The starting design was a 73-residue minibinder that rested its second and third helices, and the loop between them, against a VOC family protein from Pseudomonadota. All structures and binding effects described here were computed, and none was measured.

Target: MLHIEHLNLVVNDIPQTLTFYQAAFPHWKVRAEGVSQWSGVDRNWLHFGDDYQYLTFNDNGIEENRDLSGHQVGLAHFAFVTDNLMAIKNRLAKAGFDVHKEGVEHPHRANLYFLDPNGFEVEFVQYFSDIPQQRNSGDE

Starting design: DFIEEVVELLAAYITPEQQAYLRRKVQRVRDSGEFTDDDTVLNIETLAKVLLKEQPGKLAEFQRQLAEFLARN

This is the structural model for those sequences.
């Protein structure tokens, strides 16, 4: 089965970043961590995930994320599927992260968008059908 | 079983086909080990809104019965 195995992200501060992802994924853990050089600059790195997939955070970040309302090439957002969107919303709200944007109303899915501490837009989607035509309807 | 009682409250308002769908989705959530019972009740409330979208009277009745059940337990 093909799936996204990890995303490799540059962040400003790993502990601050983890406040978001630990709240969303309390069953995820730090799989590995260390210090190594990137083009002559030491940085801390960390793998946060489950046994099969993870996010990588590197704390060599400077400045802010790209303007998400702009048109420069780059990451706009990334998304996770969940079987329980309201639980994710409630966990993030308790951690101080409110919904940034709601997806368009759809009969077979619901989508919520959040901003993490680095200004990355993170989407969570719950599907209410296992039929591809229903899950993907209205994709325009 | 607390979750099974919540499932049975919703089952009273939906068709046998919808009941089978509900039980599969709830079982998948439970099998994941990711969610508490409180989280799972949120999921069942969400599924009720989807399954009873065209029957708001039944949805409202389920929501009232669920609130009473949760208050007793």

From binder helix 2, Y21 hydrogen-bonded to the backbone of target F128, K25 and R28 formed salt bridges with target D130 and D83 respectively, and V29 touched D83. In the binder's loop, E34 lay against target H27 and F35 against target N84, A87 and R91. Helix 3 ran past target N84, M86, R91 and Q126 before gathering its T46, L47 and V50 around target F128.

Each mutant was compared with the parent, the best design up to that point. All replacements were in the binder.

## Mutant 1: T46R

T46R left predicted stability about unchanged. The arginine kept threonine's contact with target F128 and reached target M86, while binder N43 gained a hydrogen bond to the target backbone. However, binder K25 and D39 lost their salt bridges and L42 left M86, so gains and losses may have cancelled. The parent was retained.

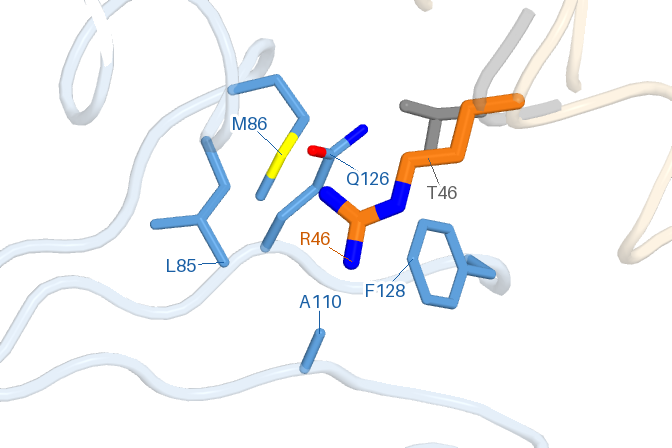
T46R near target M86 and F128, with the old side chain gray, the new one orange and target residues blue. Throughout, dashed lines are the polar contacts of just the one model drawn; the description keeps to bonds found in a majority of the models.

## Mutant 2: D39H

D39H was predicted to destabilize the complex. In helix 3, aspartate had formed a salt bridge with target R91, touched A87 and made a backbone hydrogen bond with N84. Histidine lacks the negative charge, a plausible reason for the setback, but the mutant had no reliable pose to inspect.

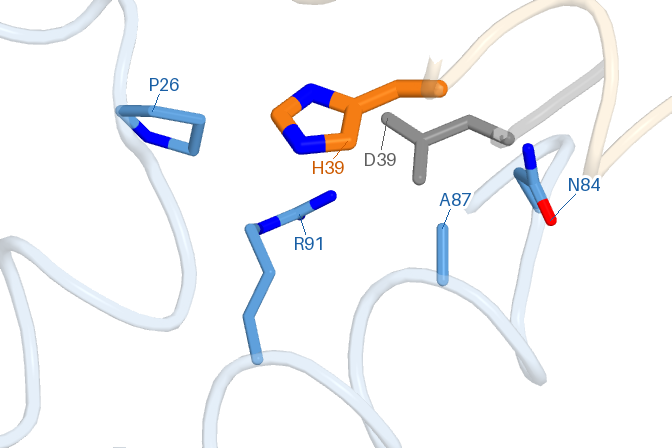
D39H near target N84, A87 and R91.

## Mutant 3: N43L

N43L came out ahead in the prediction and became the parent. Asparagine, in helix 3, had packed against target N84 and hydrogen-bonded to Q126, whereas leucine only grazed these two and D83. The contacts do not explain the gain, although leucine generally favors a helix more than asparagine does.

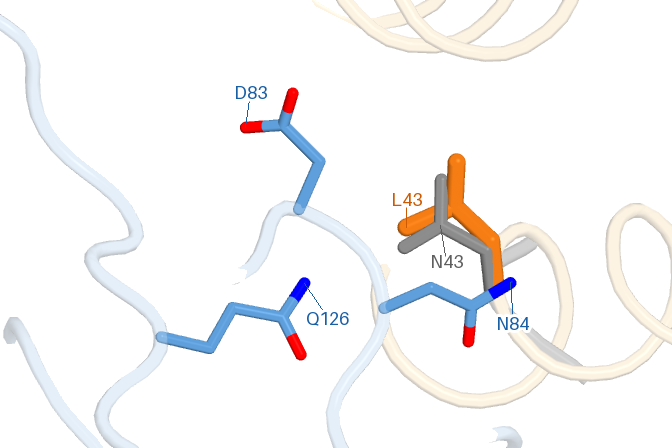
N43L beside target D83, N84 and Q126.

## Mutant 4: F35Y/L42M

The pair F35Y/L42M fell behind in the prediction. Tyrosine preserved the loop's packing on target N84, A87 and R91 and added a hydrogen bond to T82. Methionine only brushed target M86, where leucine had packed. Looser packing may have outweighed the new bond, but the two effects could not be separated.

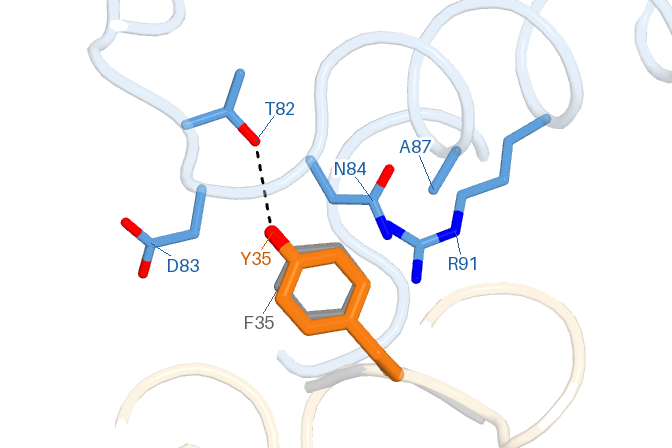
F35Y among target T82, N84, A87 and R91.

## Mutant 5: E34S

With E34S, the modelled complex was less stable. Serine kept both the contact with target H27 and the backbone hydrogen bond with target R91, so the contacts offer no explanation.

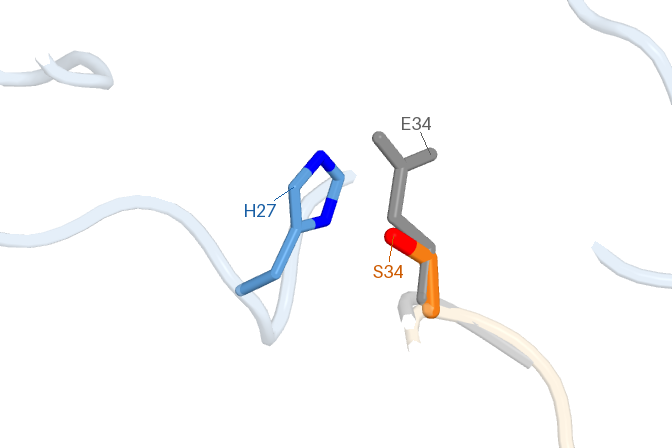
E34S beside target H27.

## Mutant 6: F35D

F35D finished about level in the prediction, and the parent stayed. Aspartate gave up the ring's packing on target A87 and R91 but hydrogen-bonded to N84 and formed a salt bridge with R91. Binder E34 lost its backbone bond to that arginine. Polar interactions apparently could stand in for aromatic packing here.

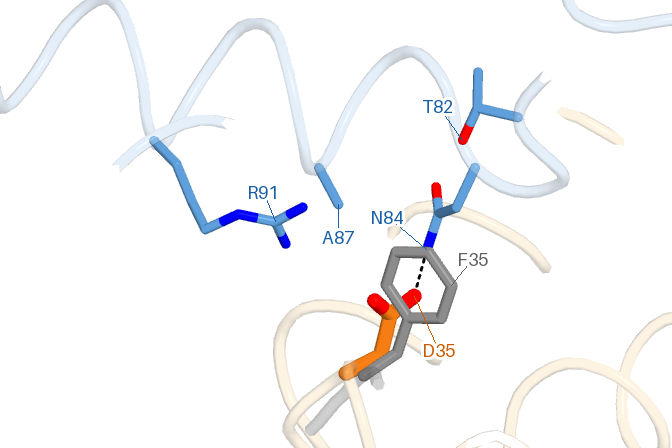
F35D near target N84, A87 and R91.

## Mutant 7: R24K/L47F

R24K/L47F was predicted to destabilize the complex severely. In the parent, R24 of helix 2 paired with target D130 and L47 packed against target F128. Lysine keeps the charge but has less reach, and phenylalanine needs more room than leucine. With no dependable pose, either could have been responsible.

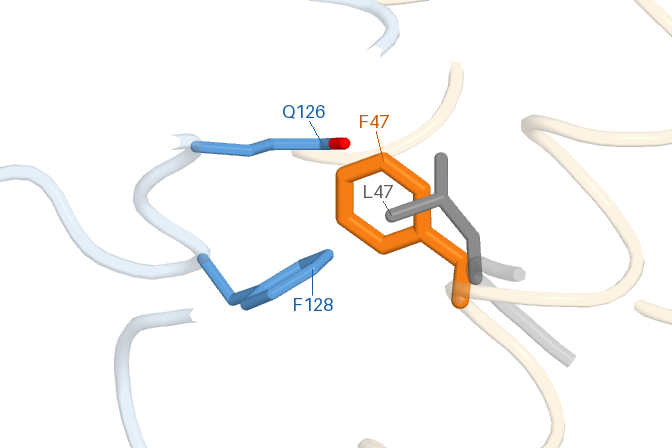
L47F near target Q126 and F128.

## Mutant 8: D39M

D39M came out far behind in the prediction and could not be placed with confidence. Methionine, like histidine, offers no negative charge to target R91, which strengthened the inference that this position needed an acid.

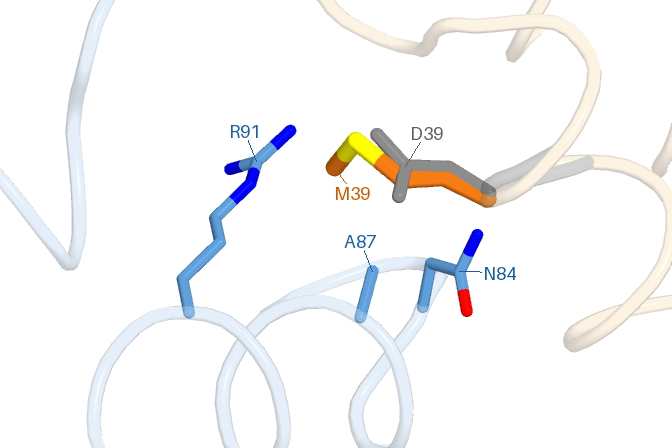
D39M laid onto the parent's pose, near target N84, A87 and R91.

## Mutant 9: E34L

Predicted stability dropped with E34L. Leucine retained the contacts with target H27 and R91, although binder Y21 stopped packing on target F128. Since serine had also fallen short, glutamate's charge may have mattered in a way the direct contacts did not reveal.

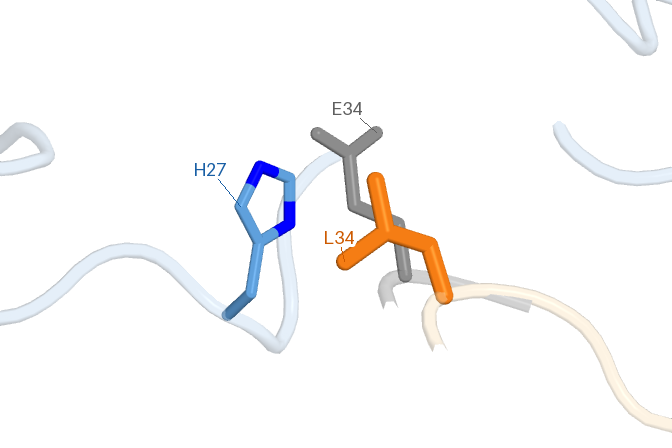
E34L beside target H27.

## Mutant 10: Y21H/L43A

Y21H/L43A trailed the parent by a wide margin in the prediction, with no trustworthy pose. Tyrosine had packed on target F128 and bonded to its backbone, while leucine had lightly touched target D83, N84 and Q126. Both replacements shortened a side chain, and their shares of the loss are unknown.

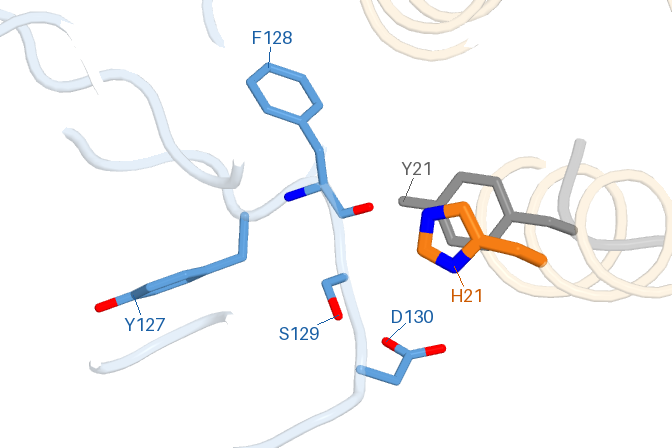
Y21H near target Y127, F128, S129 and D130.

## Mutant 11: L42H

L42H was predicted to destabilize the complex greatly. Leucine had packed against target M86, but histidine found no lasting contact. Binder K25 switched from target D130 to D83, and binder F35 and D39 lost their hold on target R91. A polar ring probably suited the hydrophobic M86 poorly, unsettling the neighboring contacts.

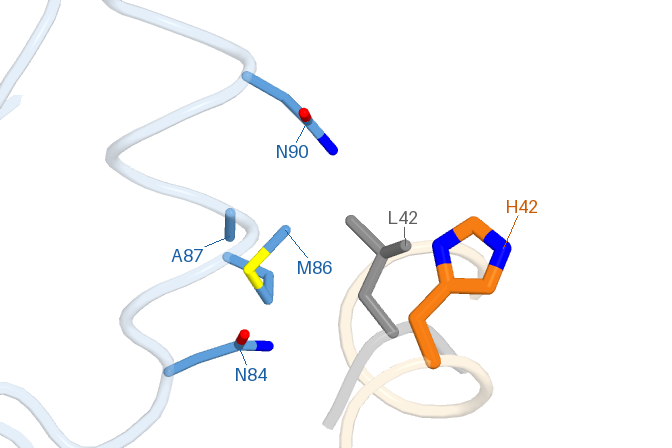
L42H near target N84, M86, A87 and N90.

## Mutant 12: R28L/L43H

The prediction put R28L/L43H far behind and yielded no convincing pose. Leucine could not reproduce the salt bridge from binder R28 to target D83, and histidine brought a polar ring toward target N84 and Q126. The lost charge pair is a plausible cause, though it was not isolated.

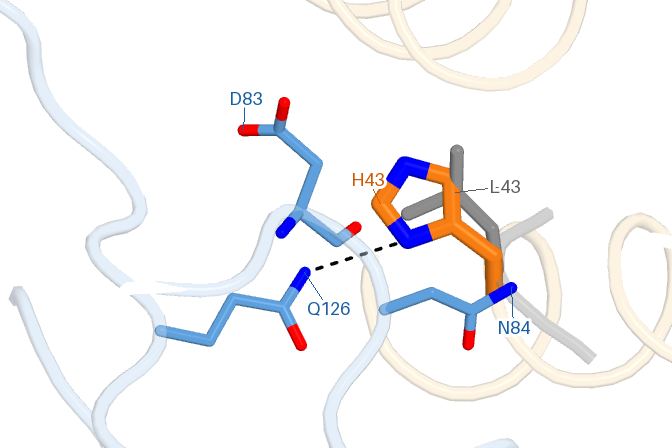
L43H near target D83, N84 and Q126.

## Mutant 13: A12P/V50E

A12P/V50E sharply destabilized the modelled complex, leaving its pose uncertain. Binder A12 had made no persistent target contact, but proline could disturb helix 1. Glutamate put a negative charge where valine had packed on target F128. Either the fold or the interface might have suffered.

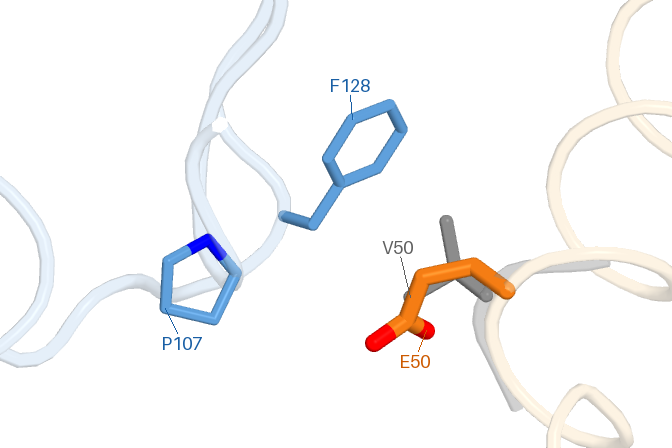
V50E near target P107 and F128.

## Mutant 14: Y21T/R28Y

Y21T/R28Y also came out far behind in the prediction, without a reliable pose. Threonine lacks tyrosine's reach toward target F128, and tyrosine lacks arginine's charge for target D83. Two attachments of helix 2 changed together, so neither could be blamed alone.

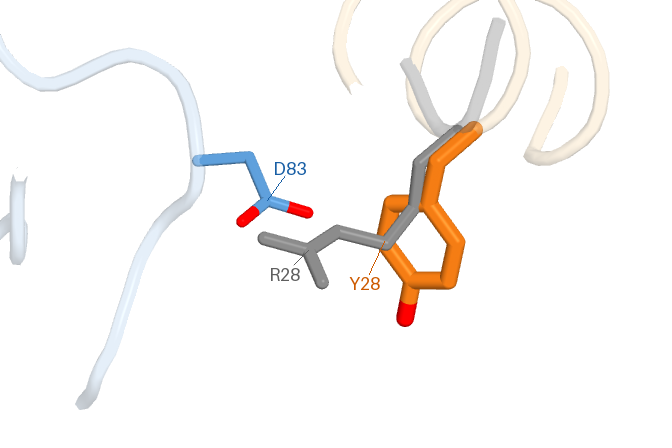
R28Y laid onto the parent's pose, beside target D83.

## Mutant 15: D39E

D39E was predicted to stabilize the complex greatly and became the parent, alongside N43L. Glutamate made the same contacts as aspartate with target N84, A87 and R91, so these alone do not explain the gain. Its extra methylene may have eased the geometry of the R91 salt bridge, and glutamate is also the better helix former.

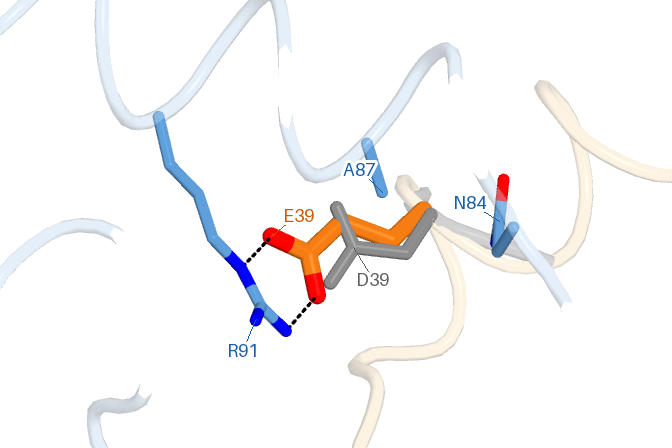
D39E beside target N84, A87 and R91.

## Mutant 16: F35L

F35L fell far behind in the prediction, and its pose was unresolved. Leucine may have been unable to match either phenylalanine's flat packing on target N84, A87 and R91 or the polar bonds aspartate had made in the earlier parent. Hydrophobicity alone seemed insufficient.

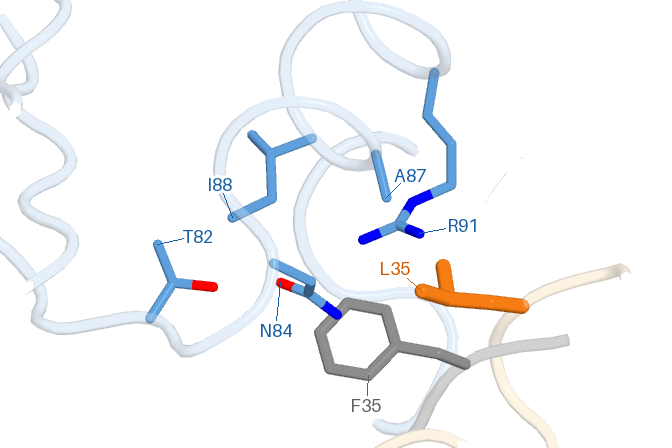
F35L near target N84, A87 and R91.

## Mutant 17: T40V

Predicted stability was essentially the same with T40V, which was not carried forward. Threonine and valine are similar in shape, and each only skimmed target N84 from helix 3, suggesting that the hydroxyl contributed little.

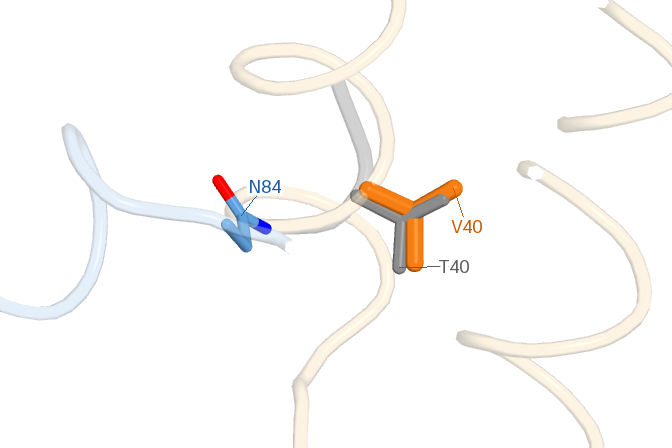
T40V beside target N84.

## Mutant 18: E39R

E39R strongly destabilized the complex in the prediction and gave no credible pose. It put a positive charge where glutamate had paired with target R91, probably turning attraction into repulsion. Every non-acidic residue tried here had fared worse than its parent.

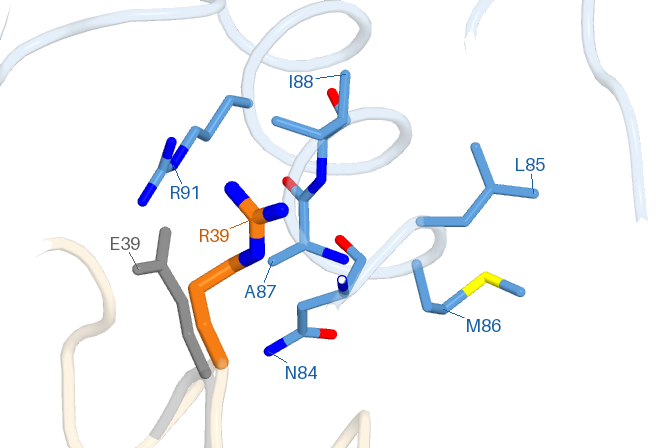
E39R laid onto the parent's pose, near target N84, A87 and R91.

## Mutant 19: K25V/V50R

K25V/V50R came out ahead in the prediction and was kept. Valine at 25 surrendered the salt bridge with target D130 and only grazed D83, but binder R28 took up D130 and Y21 gained contact with target S129. Arginine at 50 still packed on target F128 and added hydrogen bonds to the backbone of target H106 and P107. Its long stem and hydrogen-donating tip plausibly suited this spot, though neither replacement was tested alone.

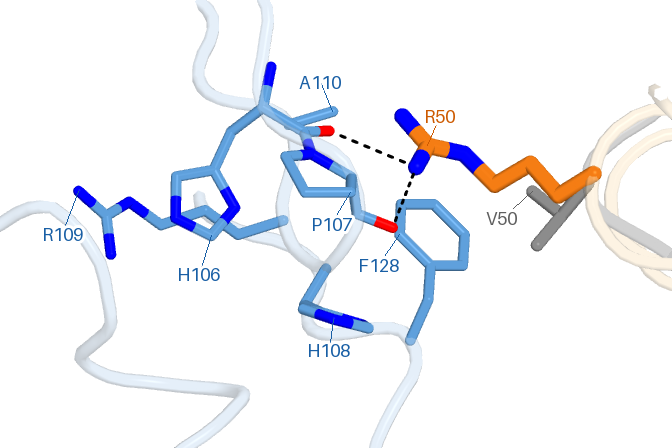
V50R near target H106, P107 and F128.

## The resulting design

The best design was K25V/D39E/N43L/V50R. It came out far ahead of the starting design in the prediction, with a confidently modelled interface.

Final design: DFIEEVVELLAAYITPEQQAYLRRVVQRVRDSGEFTDDETVLLIETLAKRLLKEQPGKLAEFQRQLAEFLARN

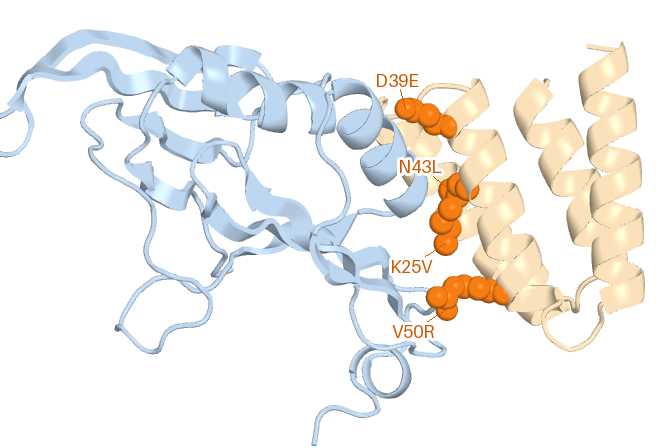
The final complex, with the target pale blue, the binder pale orange and side chains that differ from the start as orange spheres.

## What the target wants

The predictions favored an acid at binder position 39, preferably glutamate, facing target R91. Nearby, they favored glutamate at 34, phenylalanine at 35 (with aspartate about equal in an earlier parent), and leucine at 42 against target M86. Leucine was preferred to asparagine at 43, while 40 and 46 each tolerated the replacement tried.

Around target F128, the best model placed binder Y21, T46, L47 and R50, the last also reaching the backbone of target H106 and P107. Binder R24 and R28 supplied positive charge to target D130, and R28 also to D83. Support for 21, 24, 28, 47 and 50 came only from contacts and double mutants, so it is less certain.

The predictions argued against a neutral or positive residue at 39, histidine at 42, leucine at 35, and serine or leucine at 34.